# Nanobody design against a Bacteroidota arsenate reductase

Target, arsenate reductase (glutaredoxin): MAVKLYHNTRCSKSRDVCTILEKKKVKTEVIEYLKTPLTQKELKDLLKMLNMKASELVRKGEPLFKEKYQGKKLTEVQWIKALIENPILIERPIIVKDDKAIIGRPPEKVIEFLKK

Starting nanobody, numbered sequentially along the chain: EVQLVESGGGLVEAGGSLRLSCVASGLTSSIAVMAWFRQVPGQEREFVSHIRWDDDRTYYADSVKGRFTISRDNAKNAMYLQMNELKPDDTAVYYCAASFLYYRGSTDPSLFAFWGQGTQVTVSS

Computed backbone of the complex, before any changes:
Amino acid sequence: MAVKLYHNTRCSKSRDVCTILEKKKVKTEVIEYLKTPLTQKELKDLLKMLNMKASELVRKGEPLFKEKYQGKKLTEVQWIKALIENPILIERPIIVKDDKAIIGRPPEKVIEFLKK
Amino acid sequence: EVQLVESGGGLVEAGGSLRLSCVASGLTSSIAVMAWFRQVPGQEREFVSHIRWDDDRTYYADSVKGRFTISRDNAKNAMYLQMNELKPDDTAVYYCAASFLYYRGSTDPSLFAFWGQGTQVTVSS
Repeated sequence: MAVKLYHNTRCSKSRDVCTILEKKKVKTEVIEYLKTPLTQKELKDLLKMLNMKASELVRKGEPLFKEKYQGKKLTEVQWIKALIENPILIERPIIVKDDKAIIGRPPEKVIEFLKK
Repeated sequence: EVQLVESGGGLVEAGGSLRLSCVASGLTSSIAVMAWFRQVPGQEREFVSHIRWDDDRTYYADSVKGRFTISRDNAKNAMYLQMNELKPDDTAVYYCAASFLYYRGSTDPSLFAFWGQGTQVTVSS
């Protein structure tokens, strides 16, 4: 079964995970989610596999978060919409294998995740 | 590593057909995607078609859609390109390519790690 990597080329942790997968010759689908946006279904499936609420996947340090969302109380549905419309807010990298997912921070977590 | 060997190129009259083959060897179990690209001298490599190795989903450039069919044979580790209704504009060197990484929504040749040496297709008018 193919592994999926939700990848941001500007993020060093995301690049490190990509390198790990390539060196271990792991068959991988790479989703550059800033260029090819996630669907609502894809994001909901990711949150389920991560066992996370949408609010927990938000990168609160992003300038966009401070500009548009700081101080606002959003529902789960509203956060999902916000992440779809503003994918830079999504924590990365995300690695999916089978029906499980992790956030690859630190990147070395991926090594143990691939063994499962 | 993966080695790729193309075959099946040649000279054909416009309206004719050719079938290209690409046989993969080496770490073929790690291939995520295989593709055909083509190149006219002095131009960049142009995407033709690719096939996802895990679910056989296919993708085609608009210029070949409906005329070309990509397929594979898992037992032989081979990929094929059936080219029908050939036009002089299809004249090019055709390259087989493969990668362990499949980038969703991209047809960029720089994303493919393994390449064959190419096979010439010439379509006369």

All structures and effects described here come from computation, not from experiment.

## 1. D54→F

The nanobody substitution D54→F, in CDR2, is predicted to boost binding greatly. The aspartate only grazes the target's A2, whereas phenylalanine packs against both A2 and E29. A broad, uncharged ring probably covers these strand residues better than a short acid near a glutamate can. This variant becomes the current lead.

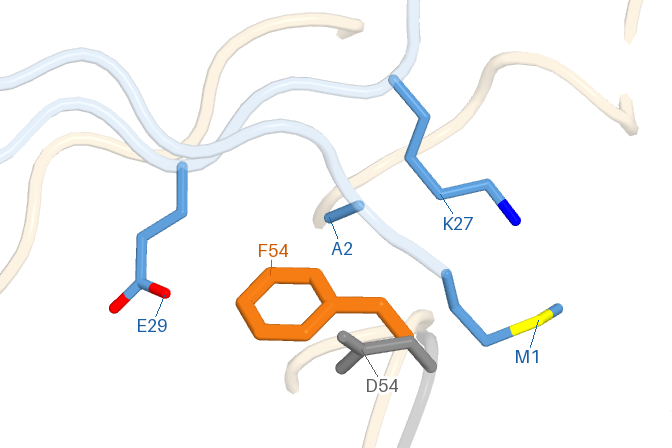
D54→F beside target residues A2, K27 and E29, with the old side chain gray, the new one orange and the target's residues blue. Here and below, any dashes link polar atoms that lie close in one sampled model; the discussion ignores those that don't recur across predictions.

## 2. R104→Y

With R104→Y in CDR3, the variant comes out behind in the prediction. Although close to the target's like-charged K4, arginine forms salt bridges with E29 and E42, a backbone hydrogen bond with V30 and a packing contact with I31. Tyrosine merely packs on T36, apparently a poor exchange for the charge pairing.

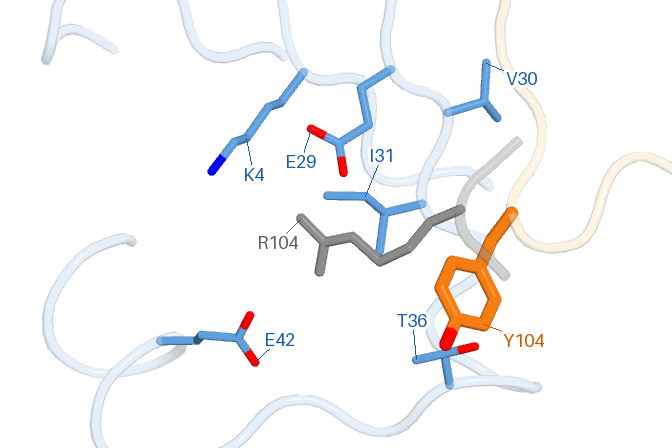
R104→Y with target residues K4, E29, V30, I31, T36 and E42.

## 3. A32→Q

A32→Q, in CDR1, makes the nanobody far less likely to bind, by the model. Alanine sits at the edge of contact with the target's K27 and T28. The variant has no reliable placement on the target, so crowding by the longer glutamine is only a possible explanation.

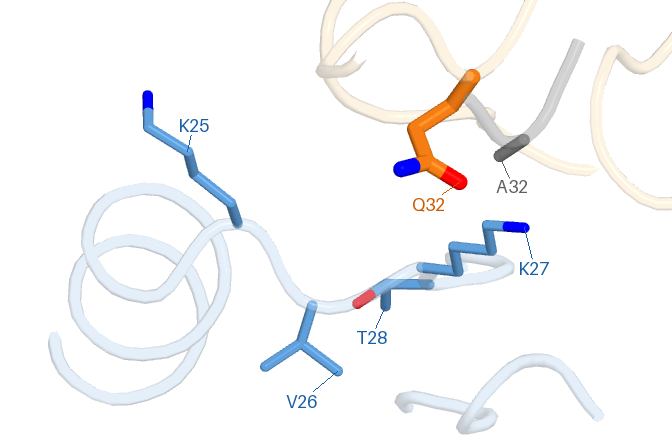
A32→Q near target residues K25 to T28.

## 4. Y103→M

Y103→M in CDR3 is predicted to diminish binding sharply. Tyrosine lies against V30 on the target strand, while the methionine variant cannot be positioned with confidence. A flexible chain may be a poor substitute for a flat, rigid ring here.

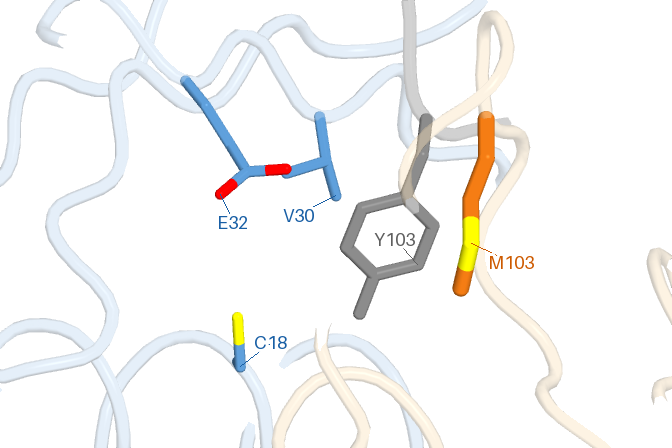
Y103→M with target residues C18, V30 and E32.

## 5. F54→A and R104→K

Combining F54→A in CDR2 with R104→K in CDR3 puts the variant far behind in the prediction. Alanine removes the ring that covers the target's A2 and E29. Lysine keeps the charge that pairs with E29 and E42, but has a different reach and hydrogen-bonding geometry. No dependable complex emerges, and the two effects cannot be separated.

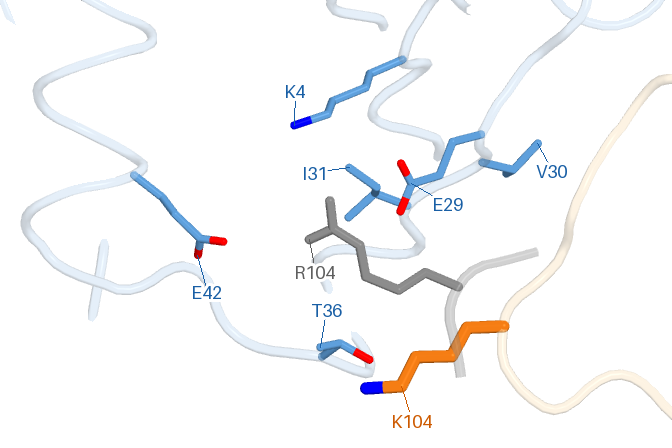
R104→K with target residues K4, E29, V30, I31, T36 and E42.

## 6. F100→L

The CDR3 substitution F100→L is predicted to diminish binding. Leucine, like phenylalanine, packs on the target's K25 and forms a backbone hydrogen bond with T28, and the nanobody's S29 even gains a backbone hydrogen bond to target K27. These contacts do not explain the loss.

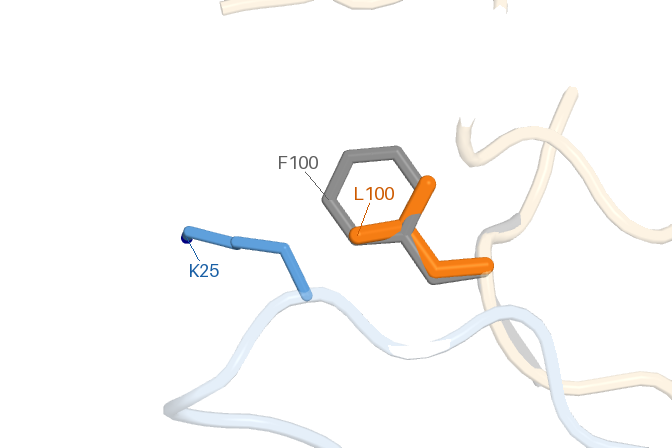
F100→L beside target residue K25.

## 7. A32→V and R104→G

A variant carrying A32→V in CDR1 and R104→G in CDR3 is much less likely to bind, by the model. Valine adds bulk near the target's K27 and T28, while glycine removes the side chain that bridges to E29 and E42. The binding arrangement is uncertain, and this variant alone cannot apportion the loss.

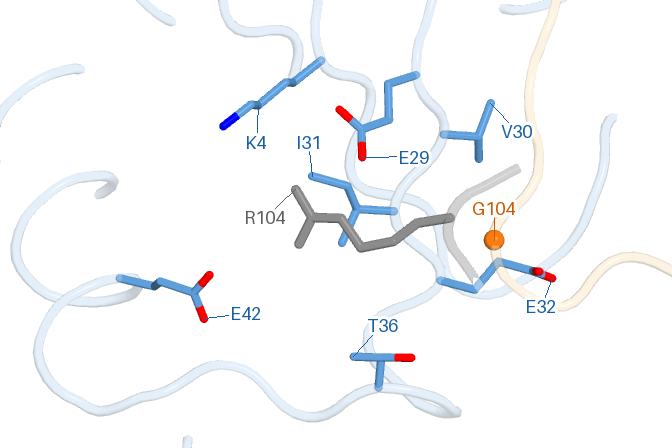
R104→G with target residues K4, E29 to E32, T36 and E42.

## 8. F54→S

F54→S in CDR2 comes out far behind in the prediction. The packing on the target's A2 and E29 gives way to a complex with no trustworthy geometry. Because nothing else changes, the result suggests that a small polar group cannot replace the ring.

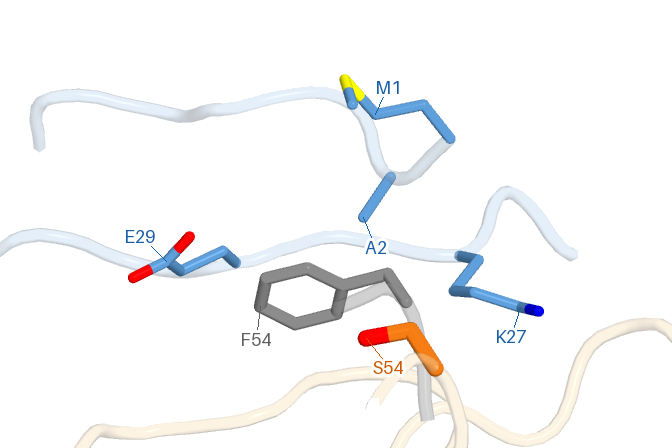
F54→S near target residues M1, A2, K27 and E29.

## 9. R104→G

On its own, R104→G in CDR3 is predicted to diminish binding. Glycine only brushes the target's V30, losing the backbone bond there, the salt bridges and the packing on I31. As with tyrosine, the missing charge is a plausible cause. The drop is smaller than in variant 7, which suggests that A32→V contributes to that loss.

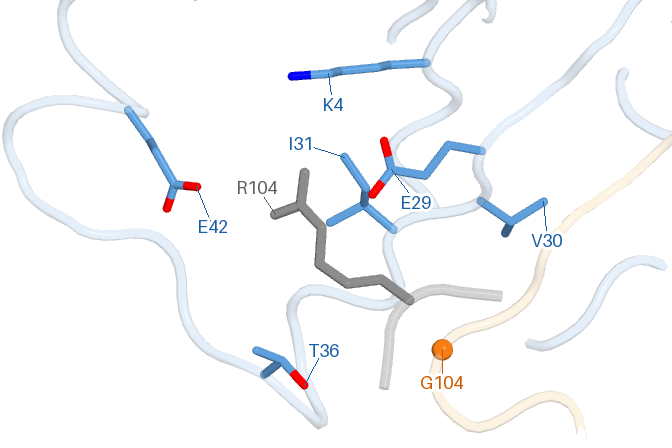
R104→G alone, with target residues K4, E29, V30, I31, T36 and E42.

## 10. Y102→P

By the model, Y102→P in CDR3 leaves the nanobody far less likely to bind. Y102 packs on the target's E29 and pairs its backbone with T28 and V30, as neighboring β-strands do. Proline lacks an amide hydrogen and restricts the backbone, so it probably disrupts this pairing, although the variant yields no reliable structure of the complex.

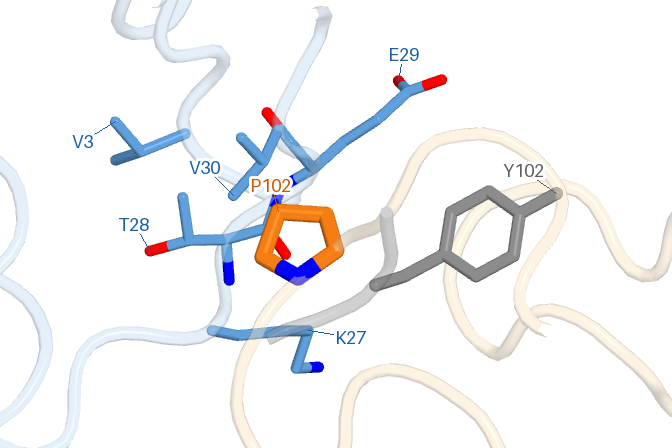
Y102→P laid onto the earlier design's pose, with target residues V3 and K27 to V30.

## 11. S29→E

S29→E in CDR1 leaves predicted binding essentially unchanged. Serine and glutamate both make only marginal contact with the target's K27, so the added charge appears to find no useful partner. The current lead still carries only D54→F.

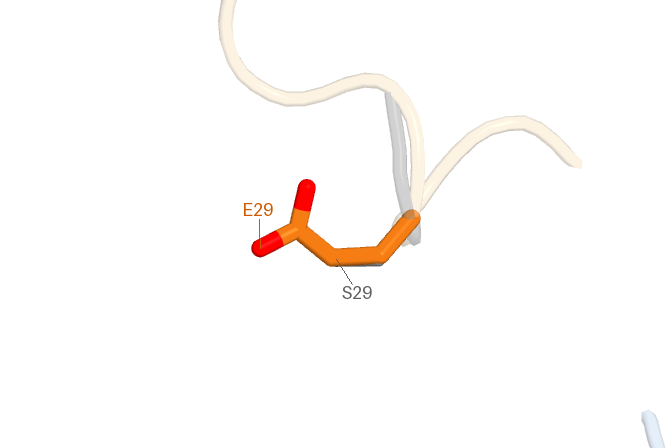
S29→E, with no target residue close enough to be drawn.

## 12. L101→F

With L101→F in CDR3, the variant comes out ahead in the prediction. Leucine packs on the target's E22 and T28. Phenylalanine keeps these contacts and also reaches C18, L21 and V30, apparently filling more of the largely nonpolar surface between helix and strand. The substitution joins D54→F in the current lead.

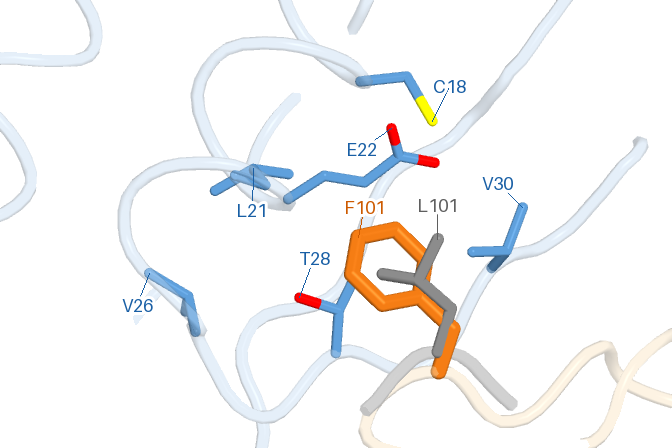
L101→F among target residues C18, L21, E22, V26, T28 and V30.

## 13. F100→N

A steep fall in predicted binding follows F100→N in CDR3. Asparagine retains the backbone bond with the target's T28 but no longer packs on K25, and the nanobody's S30 loses its hydrogen bond to the K25 backbone. Together with the milder loss for leucine, this suggests that the lysine's hydrocarbon stem favors a large nonpolar partner, preferably aromatic.

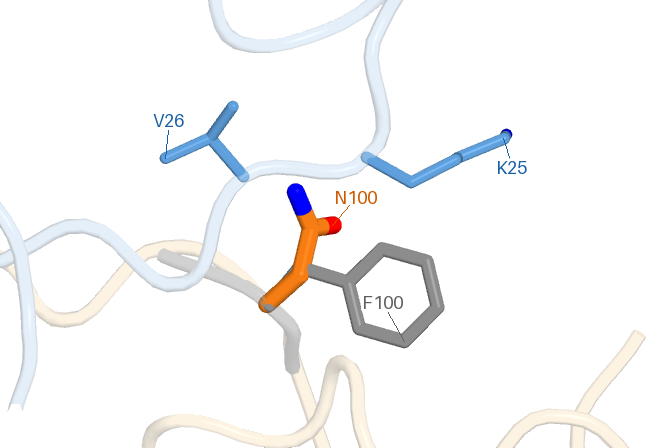
F100→N beside target residues K25 and V26.

## 14. F54→L

F54→L in CDR2 is predicted to diminish binding greatly. Leucine still packs on the target's A2 but loses E29. Hydrophobicity alone therefore seems insufficient, and the reach and flat face of the ring probably matter.

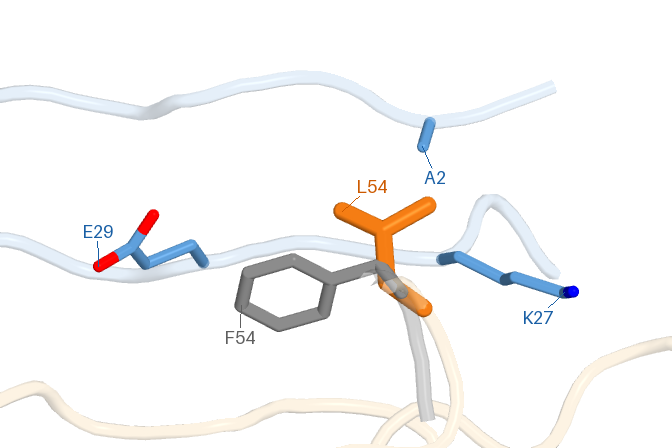
F54→L with target residues A2, K27 and E29.

## 15. R52→N

R52→N, also in CDR2, makes binding more likely, by the model. The arginine forms a salt bridge with the target's E29 in the starting design, but hardly contacts it in the current lead. Asparagine has no persistent target contact, so the benefit seems indirect, perhaps because a shorter side chain lets the loop resettle.

The nanobody's W53 gains a backbone hydrogen bond to target K27, and F54 leaves A2 to pack on K27 and T28 alongside E29. The variant becomes the current lead even though Y102 loses its packing on E29 and R104 its backbone bond with V30.

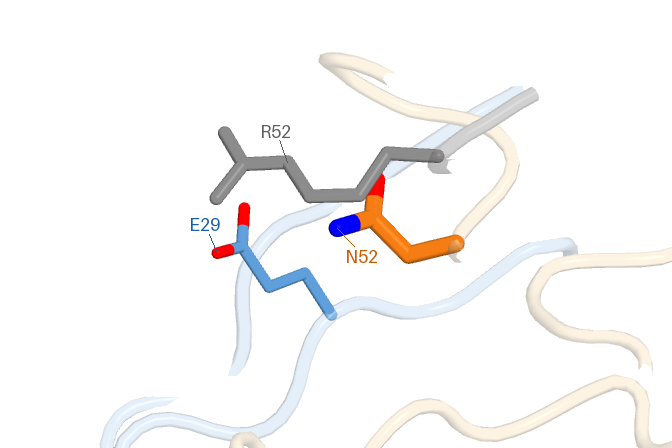
R52→N near target residue E29.

## 16. L27→P and W53→G

Together, L27→P in CDR1 and W53→G in CDR2 are predicted to boost binding. Proline packs on the target's K25 as leucine does, glycine preserves the backbone bond to K27, and the nanobody's S30 gains packing on K25. Altered loop flexibility may help, but neither substitution can be credited individually. Both enter the current lead.

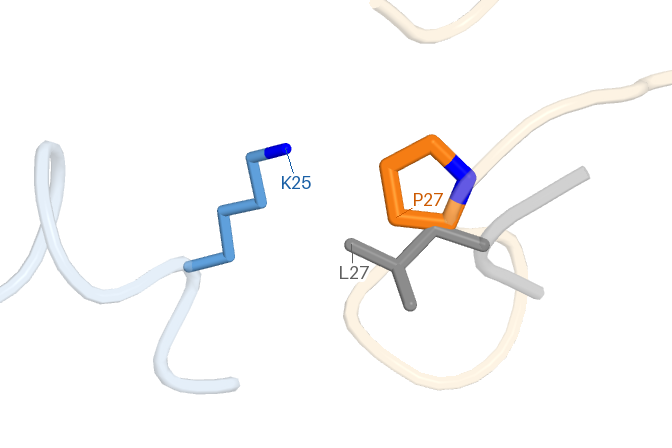
L27→P beside target residue K25.

## 17. G53→V and F54→D

The CDR2 pair G53→V and F54→D comes out far behind in the prediction. Valine loses the backbone bond to the target's K27. Aspartate trades the ring's packing on K27, T28 and E29 for a salt bridge with K27 and a hydrogen bond to the A2 backbone.

Elsewhere, the nanobody's R57 bridges to target E29 and Y102 packs on it again, but P27 leaves target K25 and R104 approaches the like-charged K4. The new polar contacts apparently fail to compensate. This fits the other replacements of F54, though valine may share responsibility.

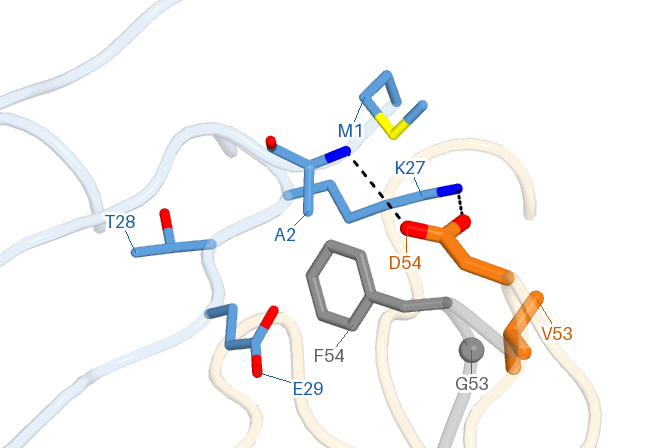
G53→V and F54→D with target residues M1, A2, K27, T28 and E29.

## The final design and what the target favors

The best design is variant 16, which carries L27→P, R52→N, W53→G, D54→F and L101→F. It comes out far ahead of the starting nanobody in the prediction, with a confidently modelled interface.

Final sequence: EVQLVESGGGLVEAGGSLRLSCVASGPTSSIAVMAWFRQVPGQEREFVSHINGFDDRTYYADSVKGRFTISRDNAKNAMYLQMNELKPDDTAVYYCAASFFYYRGSTDPSLFAFWGQGTQVTVSS

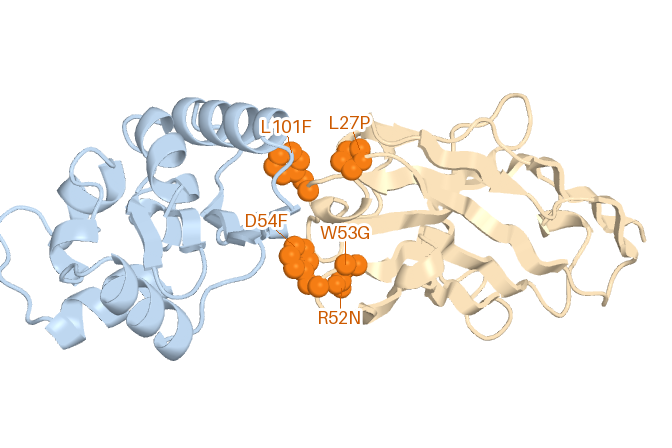
The final complex, with the target pale blue, the nanobody pale orange and side chains that differ from the start as orange spheres.

The predictions favor a binder that pairs its backbone with the target's strand and covers the adjoining surface with aromatic rings. Nanobody residues F100 and Y102 supply the pairing at T28 and V30, and G53 adds a backbone bond to K27. F54 lies over target K27, T28 and E29, F101 spans the strand and helix residues C18, L21 and E22, and Y103 covers V30 and E32. The target's K25 is held by F100, P27 and S30, while E29 is matched by arginine at binder position 104.

On the binder, the predictions favor keeping position 32 small and prefer asparagine to arginine at 52, while position 29 tolerates either serine or glutamate. They argue against proline at 102, uncharged replacements at 104, and smaller or nonaromatic side chains at 54, 100, 101 and 103.